Q: The target is a phosphohistidine phosphatase from Gammaproteobacteria: MLTQPGNRRKLLLIRHAKSSWKFPQLHDHDRPLNRRGERDSLTMARHLAEQDEALDVIFSSTAIRALDFAQLLSEFSGVSLVPDLSFYTFDADELLELLRNLPDSALRVAIVGHNPAITRVVNQLTRAALTNVPTAGIVAIDCMMESWGEIGESAENSQMAWYYTPKILRHAR

The starting nanobody, numbered sequentially, is: QVQLQESGGGLVQPGGSLRLSCAASGSTSGIRSMGWYRQPPGKQREWVATITNRGITFYADSVKGRFAISRDNAKNTVYLQMNDLKPEDTAVYYCNANKRGSQSWGQGTQVTVSS

The two are predicted to dock like this:
């Protein structure tokens, strides 16, 4: 079954890796990864590269815990990283609006962001009943739409393609 | 390894234009994207523009509508056309190339926008 160009889109919604709480003087935006977050970032960056999703771009929150993970995702996959302060949001409605404004020429897009926005948008788009997308979790969503502006208009035009977490990968070894 | 050489920087008046070039050499097969970053005086390096191997372009909000990134595949060269330059565009501009498993950076070219 051949679809029209631009009808098939892929969205990866990715939660930042685990951060440290050892530096209470830092603003939230500036909290670094902890050691688990560093290890998980490498594991998941390698895994994403092995999936070979042919992503066009990775957008990331500028928060350090997101950006440091996104840098590894970019390096391992060879996919361009676009840091964008707008993705430093915890609100699902704000995230959904950002997705609607993604450039239509980019068909396969990854977003590195924050909960609860990531989890709630995943559930809204895929009808999954996830309690929580854990840190460094990656949800891939197939989107049958001609424009990102259609995202979230119907649960029928998007569905989960796959979902990996550091915990899942440890058990699959 | 990929080697990157920037050129085209210089001094220009506000409202002026400048065209940066970045020539890639060495192991250039497998490059998935190239782009430009800049480091303003006393500030962190910030992303400016990207072009992918499929010709898709992305721009930072601060330069959208004023800058245009393009590529000449025959020369393995990426260009940044900078129009309507402002003093806040003053920075060292770095070229970047991404391959699976590696990033390459140029040494930078200075752009100064001053009356």
């Amino acid at each position: 079954m051949l679809t029209q160009p631009g009808n098939r889109r892929k969205l990866l919604l990715i939660r930042h890796a685990k951060s440290s709480w050892k530096f209470p003087q830092l603003h939230d935006h500036d909290r670094p990864l902890n050691r688990r977050g560093e290890r998980d970032s490498l594991t998941m960056a390698r895994h994403l590269a092995e999936q070979d999703e042919a992503l066009d771009v990775i957008f990331s929150s500028t928060a350090i815990r997101a950006l440091d993970f996104a840098q590894l995702l970019s390096e391992f996959s060879g996919v361009s990283l676009v840091p964008d302060l707008s993705f430093y949001t915890f609100d699902a409605d704000e995230l959904l609006e950002l997705l609607r404004n993604l450039p239509d020429s980019a068909l396969r897009v990854a977003i590195v962001g924050h909960n609860p926005a990531i989890t709630r948008v995943v559930n809204q788009l895929t009808r999954a009943a996830l309690t929580n997308v854990p840190t460094a979790g990656i949800v891939a969503i197939d989107c049958m739409m001609e424009s990102w502006g259609e995202i979230g208009e119907s649960a029928e035009n998007s569905q989960m393609a796959w979902y990996y977490t550091p915990k899942i990968l440890r058990h699959a070894r | 390894q990929v080697q990157l050489q920037e050129s085209g920087g210089g001094l220009v008046q506000p409202g002026g234009s400048l065209r940066l070039s970045c020539a890639a050499s060495g192991s250039t097969s497998g490059i998935r994207s190239m782009g430009w970053y800049r480091q303003p005086p006393g500030k962190q390096r910030e992303w400016v523009a990207t072009i992918t191997n499929r010709g898709i372009t992305f721009y930072a909000d601060s330069v959208k509508g004023r800058f245009a990134i393009s590529r000449d595949n025959a020369k393995n060269t990426v260009y940044l056309q900078m129009n309507d330059l402002k003093p806040e565009d003053t920075a060292v501009y770095y070229c970047n190339a991404n391959k699976r498993g590696s990033q390459s950076w140029g040494q930078g070219t200075q752009v100064t926008v001053s009356s």

A: All structures and effects described here are predictions, not measurements, and real binding may differ.

Q: How would changing binder isoleucine 56 to leucine and serine 102 to histidine affect the interaction?

A: It is predicted to strengthen it. In CDR2, Leu56 keeps isoleucine's packing against target Asp56 and Ser105 and also reaches Ala106. In CDR3, His102 only grazes target Glu75, as serine does. Leucine's shape may fit better, though neither substitution is isolated. This becomes the parent for the next trial.

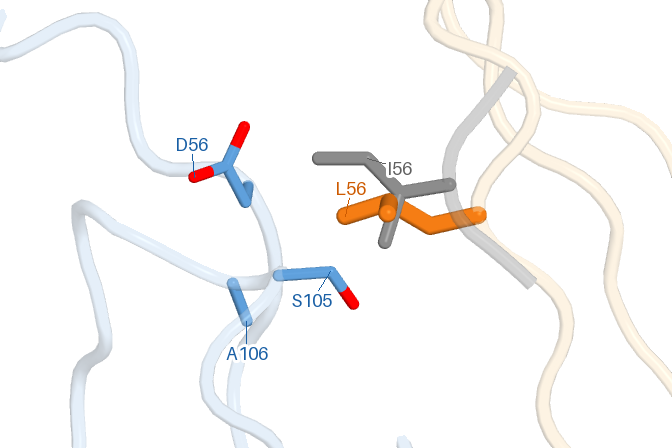
Isoleucine 56 to leucine, old side chain gray and new orange, with target Asp56, Ser105 and Ala106 in blue. Dashes in these pictures mark polar contacts in a single prediction; the discussion ignores those that don't recur across predictions.

Q: What is the expected affinity change for glycine 101 to arginine?

A: A large decrease. Gly101 in CDR3 makes backbone-to-backbone hydrogen bonds with target Glu75 and Phe76, whereas the variant cannot be placed reliably. A positive charge may be unwelcome near target Arg46.

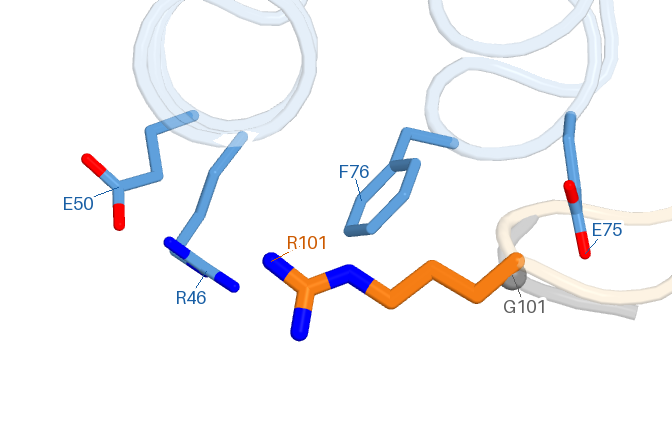
Glycine 101 to arginine, with target Arg46, Glu50, Glu75 and Phe76.

Q: With arginine 32 to tyrosine and glutamine 103 to aspartate, would you call the binder stronger or weaker?

A: Much weaker, by prediction. Arg32 in CDR1 forms a salt bridge with target Asp52 and bonds to the Ser77 backbone, while Gln103 in CDR3 hydrogen-bonds to target Gln71. No dependable complex emerges, perhaps because tyrosine loses the charge pairing or aspartate repels target Glu75.

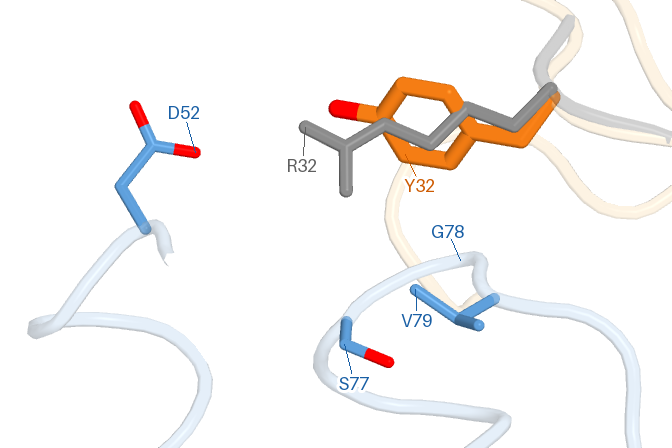
Arginine 32 to tyrosine, overlaid on the parent's pose, with target Asp52, Ser77 and Gly78.

Q: How would serine 33 to threonine with glycine 101 to leucine change the interaction?

A: It is expected to weaken it greatly. Ser33 in CDR1 hydrogen-bonds to target Ser80, and Gly101 holds the target's backbone. With both enlarged, the binder's placement is uncertain, and either could be responsible.

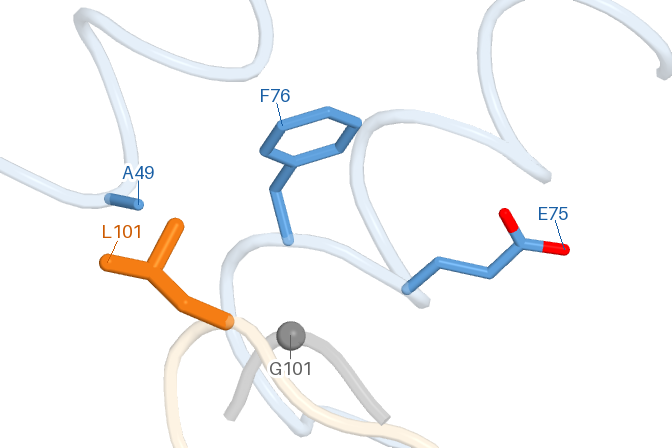
Glycine 101 to leucine, with target Ala49, Glu75 and Phe76.

Q: What affinity change is expected for asparagine 98 to methionine?

A: An increase. Asn98 in CDR3 rests against target Gly78, and the longer, flexible methionine reaches Ser74 too. That packing apparently outweighs losing the hydrogen bond from binder Gln103 to target Gln71. Met98 joins the parent.

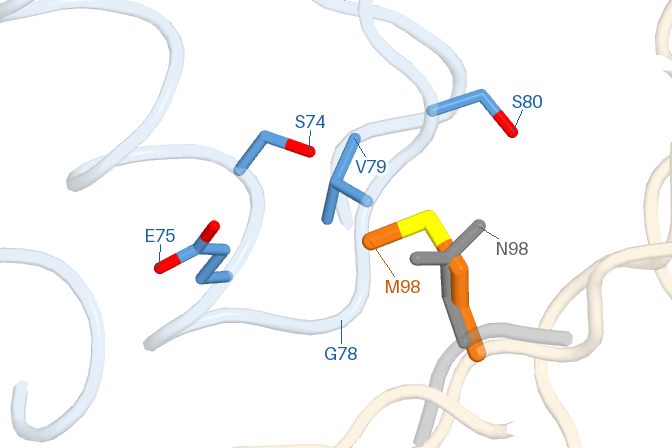
Asparagine 98 to methionine, with target Ser74 and Gly78.

Q: Would leucine 56 to isoleucine with methionine 98 to asparagine make a stronger or weaker binder?

A: Weaker, as modelled. Ile56 loses target Ser105 and Ala106, and Asn98 loses target Ser74. Binder Gln103 regains its bond to target Gln71, but packing again seems to matter more. The parent keeps Leu56 and Met98.

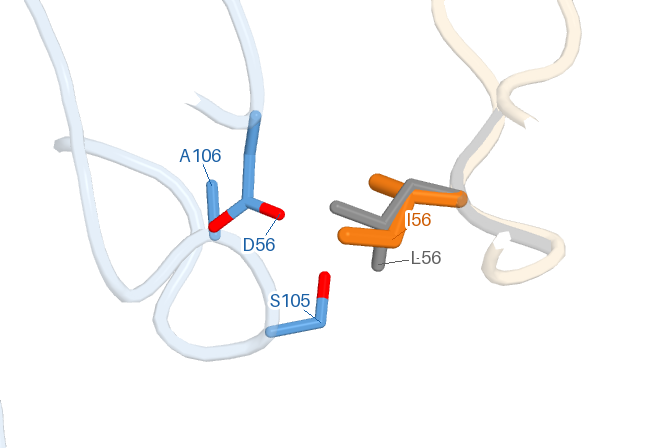
Leucine 56 to isoleucine, with target Asp56, Ser105 and Ala106.

Q: How would serine 33 to threonine alone change the interaction?

A: It is predicted to weaken it sharply. Serine bonds to target Ser80, and although threonine keeps the hydroxyl, the variant finds no convincing position. Its extra methyl may be hard to accommodate among the present neighbors.

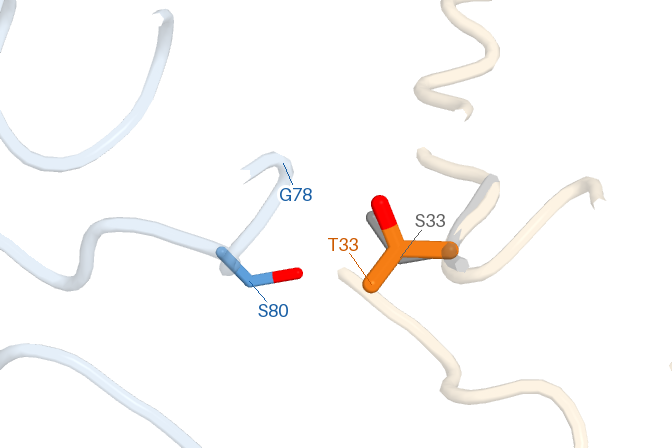
Serine 33 to threonine, overlaid on the parent's pose, with target Gly78 and Ser80.

Q: What is the expected affinity change for serine 33 to threonine plus leucine 56 to isoleucine?

A: A large decrease. The parent's bond to target Ser80 and packing around Ala106 give way to an uncertain arrangement. Thr33 alone does as much, so Ile56's share is unclear.

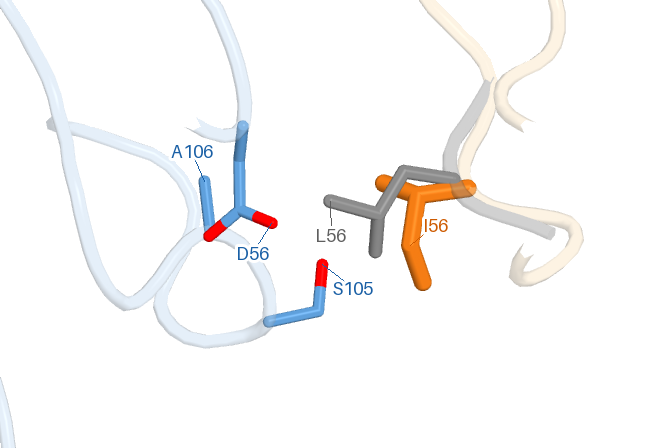
Leucine 56 to isoleucine, overlaid on the parent's pose, with target Asp56, Ser105 and Ala106.

Q: With threonine 52 to phenylalanine and arginine 100 to tyrosine, is the binder stronger or weaker?

A: Far weaker in the prediction, with no reliable placement. Thr52 in CDR2 merely brushes target Asp56, while Arg100 in CDR3 forms a salt bridge with target Asp52. Losing that charge is a plausible cause, as is crowding by Phe52.

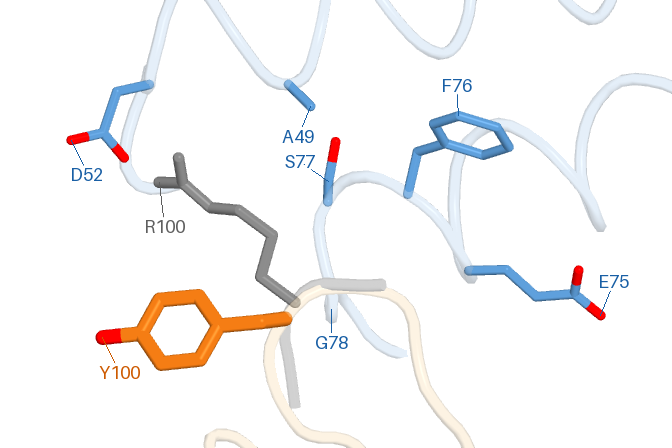
Arginine 100 to tyrosine, overlaid on the parent's pose, with target Ala49, Asp52 and Ser77.

Q: How would methionine 98 to threonine and glutamine 103 to glutamate change the interaction?

A: They are expected to weaken it severely, leaving the docking in doubt. Threonine probably lacks methionine's reach to target Ser74. Binder Gln103 hydrogen-bonds to target Glu75 in this parent, so glutamate could also bring like charges together.

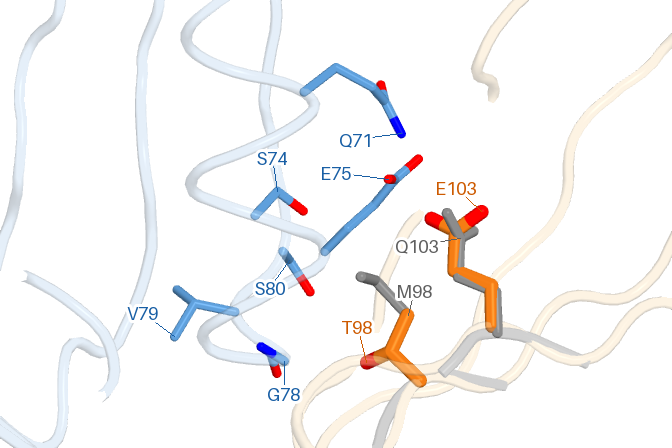
Methionine 98 to threonine and glutamine 103 to glutamate, overlaid on the parent's pose, with target Ser74, Glu75 and Gly78.

Q: What affinity change is expected for serine 33 to isoleucine with phenylalanine 58 to tyrosine?

A: A large decrease, without a trustworthy complex. Isoleucine has no hydroxyl to offer target Ser80. Phe58 in CDR2 lies against target Val57, Phe59 and Val82, a hydrophobic patch that may not suit tyrosine's hydroxyl. The effects cannot be separated.

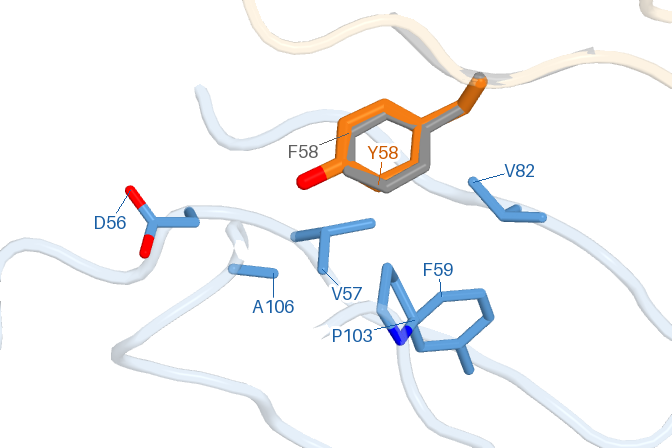
Phenylalanine 58 to tyrosine, overlaid on the parent's pose, with target Val57, Phe59 and Val82.

Q: Would serine 33 to threonine with threonine 50 to asparagine give a stronger or weaker binder?

A: Stronger, by prediction. Thr50 in CDR2 only leans on target Ser80, but Asn50 also hydrogen-bonds to it. Thr33 now packs against that serine and bonds to the target's Gly78 backbone. Asparagine seems to take over Ser33's job, making threonine acceptable. Both enter the parent, although Arg100 loses its packing with target Ser77 and Gly101 its bond to target Glu75.

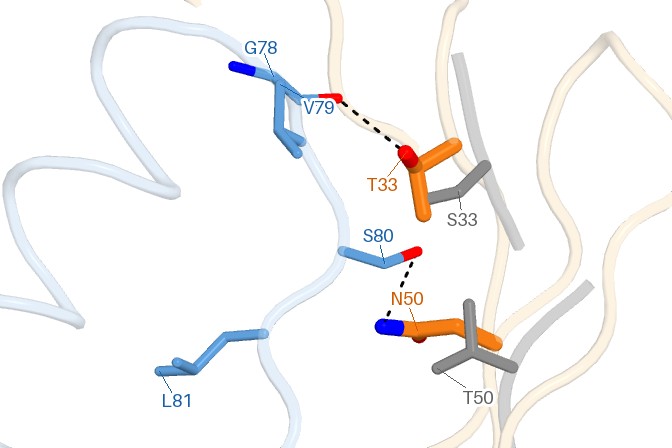
Serine 33 to threonine and threonine 50 to asparagine, with target Gly78 and Ser80.

Q: How would asparagine 50 to threonine with glycine 101 to tryptophan change the interaction?

A: It is predicted to weaken it greatly. In the parent these positions bond to target Ser80 and Phe76, but the variant has no clear binding mode. It restores the unfavorable pairing of binder Thr33 and Thr50, so tryptophan need not be the cause.

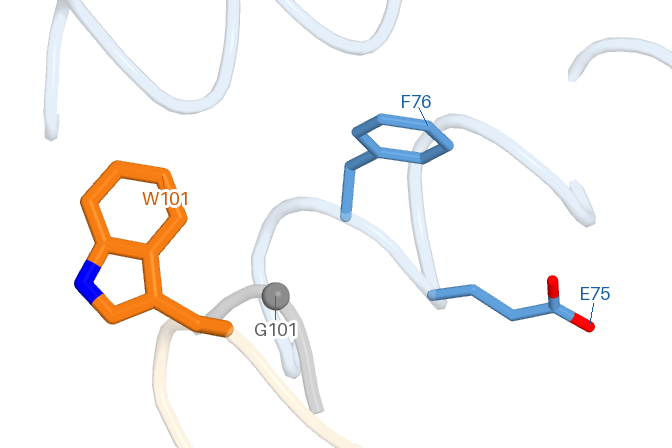
Glycine 101 to tryptophan, overlaid on the parent's pose, with target Glu75 and Phe76.

Q: What is the expected affinity change for asparagine 53 to aspartate with glycine 101 to tryptophan?

A: A large increase. Trp101 keeps the backbone bond to target Phe76 and spreads its broad ring over the helical residues Arg46, Ala49, Glu50 and Phe76. Position 53 in CDR2 makes no lasting contact before or after, so tryptophan is the likelier contributor, though it is not isolated. Both are carried forward.

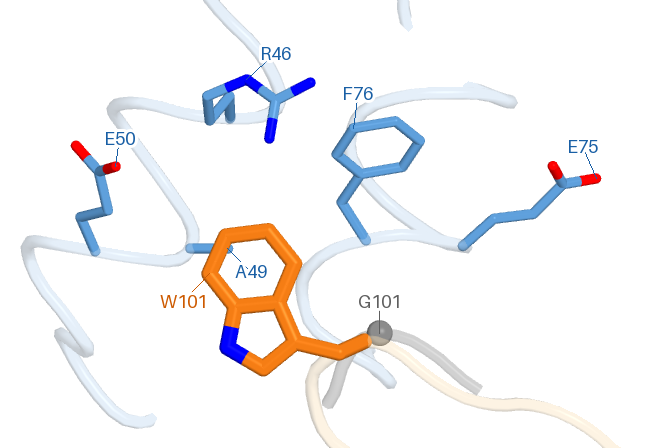
Glycine 101 to tryptophan, with target Arg46, Ala49, Glu50 and Phe76.

Q: With threonine 52 to arginine, would you call the binder stronger or weaker?

A: Weaker, as modelled. Thr52 skims target Asp56 and Ser80, whereas Arg52 forms salt bridges with target Glu38 and Asp68 in a different pose. These apparently do not make up for leaving the earlier arrangement, and the parent stands.

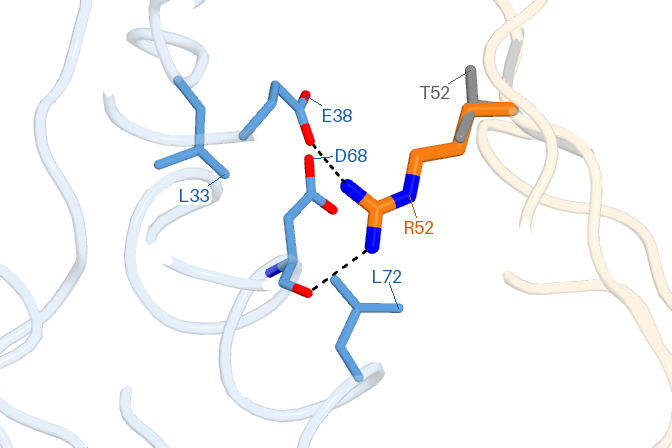
Threonine 52 to arginine, the parent overlaid on the variant's pose, with target Glu38 and Asp68.

Q: How would arginine 32 to lysine and asparagine 50 to lysine change the interaction?

A: They are expected to weaken it drastically, with no credible fit. Lys32 keeps the charge but lacks arginine's branched tip, which may be needed to engage target Asp52 and Ser77 together. Lys50 may also be too long to bond to target Ser80.

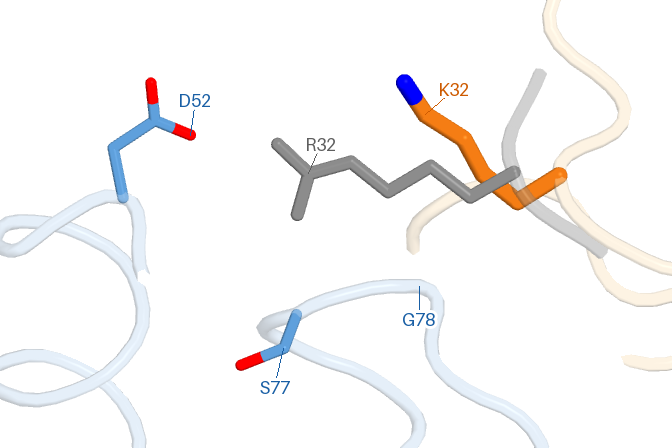
Arginine 32 to lysine, with target Asp52, Ser77 and Gly78.

Q: What affinity change is expected for asparagine 50 to threonine with arginine 54 to lysine?

A: A large decrease. Thr50 touches target Val82 instead of bonding to Ser80, and Lys54 in CDR2 loses arginine's salt bridge to target Asp56. Binder Thr33, Leu56 and Arg100 also lose interactions, suggesting wider loosening from either or both substitutions.

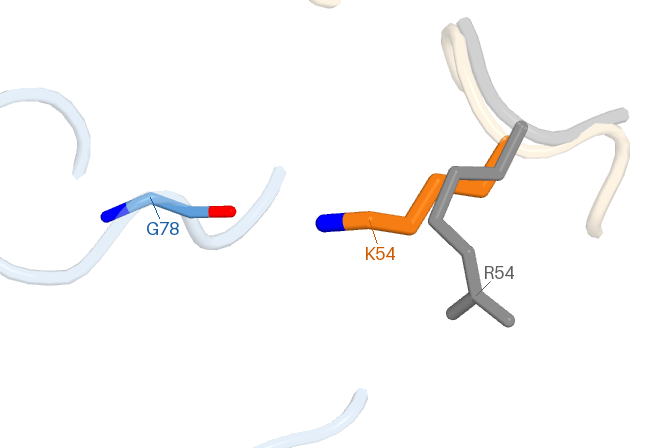
Arginine 54 to lysine, the parent overlaid on the variant's pose, with target Gly78.

Q: Which design is best overall?

A: The one carrying Thr33, Asn50, Asp53, Leu56, Met98, Trp101 and His102. Its interface is confidently modelled, and its predicted binding is far stronger than the start's.

Its sequence is: QVQLQESGGGLVQPGGSLRLSCAASGSTSGIRTMGWYRQPPGKQREWVANITDRGLTFYADSVKGRFAISRDNAKNTVYLQMNDLKPEDTAVYYCNAMKRWHQSWGQGTQVTVSS

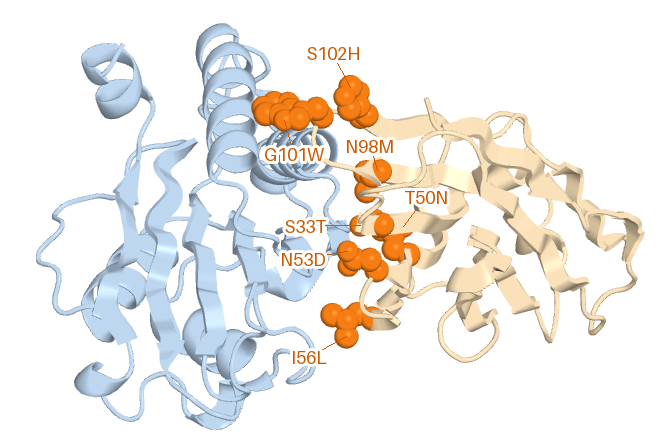
The final complex, target pale blue and binder pale orange, with side chains that differ from the start as orange spheres.

Q: What does this target want from a binder?

A: The predictions favor arginines at binder positions 32 and 100 facing target Asp52, and at 54 facing target Asp56. Around target Gly78 and Ser80, they favor Thr33 and Asn50 together as hydrogen-bonding partners.

For packing, they favor Trp101 against the target's helices, Met98 on target Gly78, Leu56 reaching target Ala106, and the aromatic Phe58 and framework Trp47 around target Val82.

They disfavor Thr33 alongside Thr50, and arginine at 52 or 101. Replacing the interface arginines or making position 103 acidic also looks risky, though that evidence comes only from paired substitutions.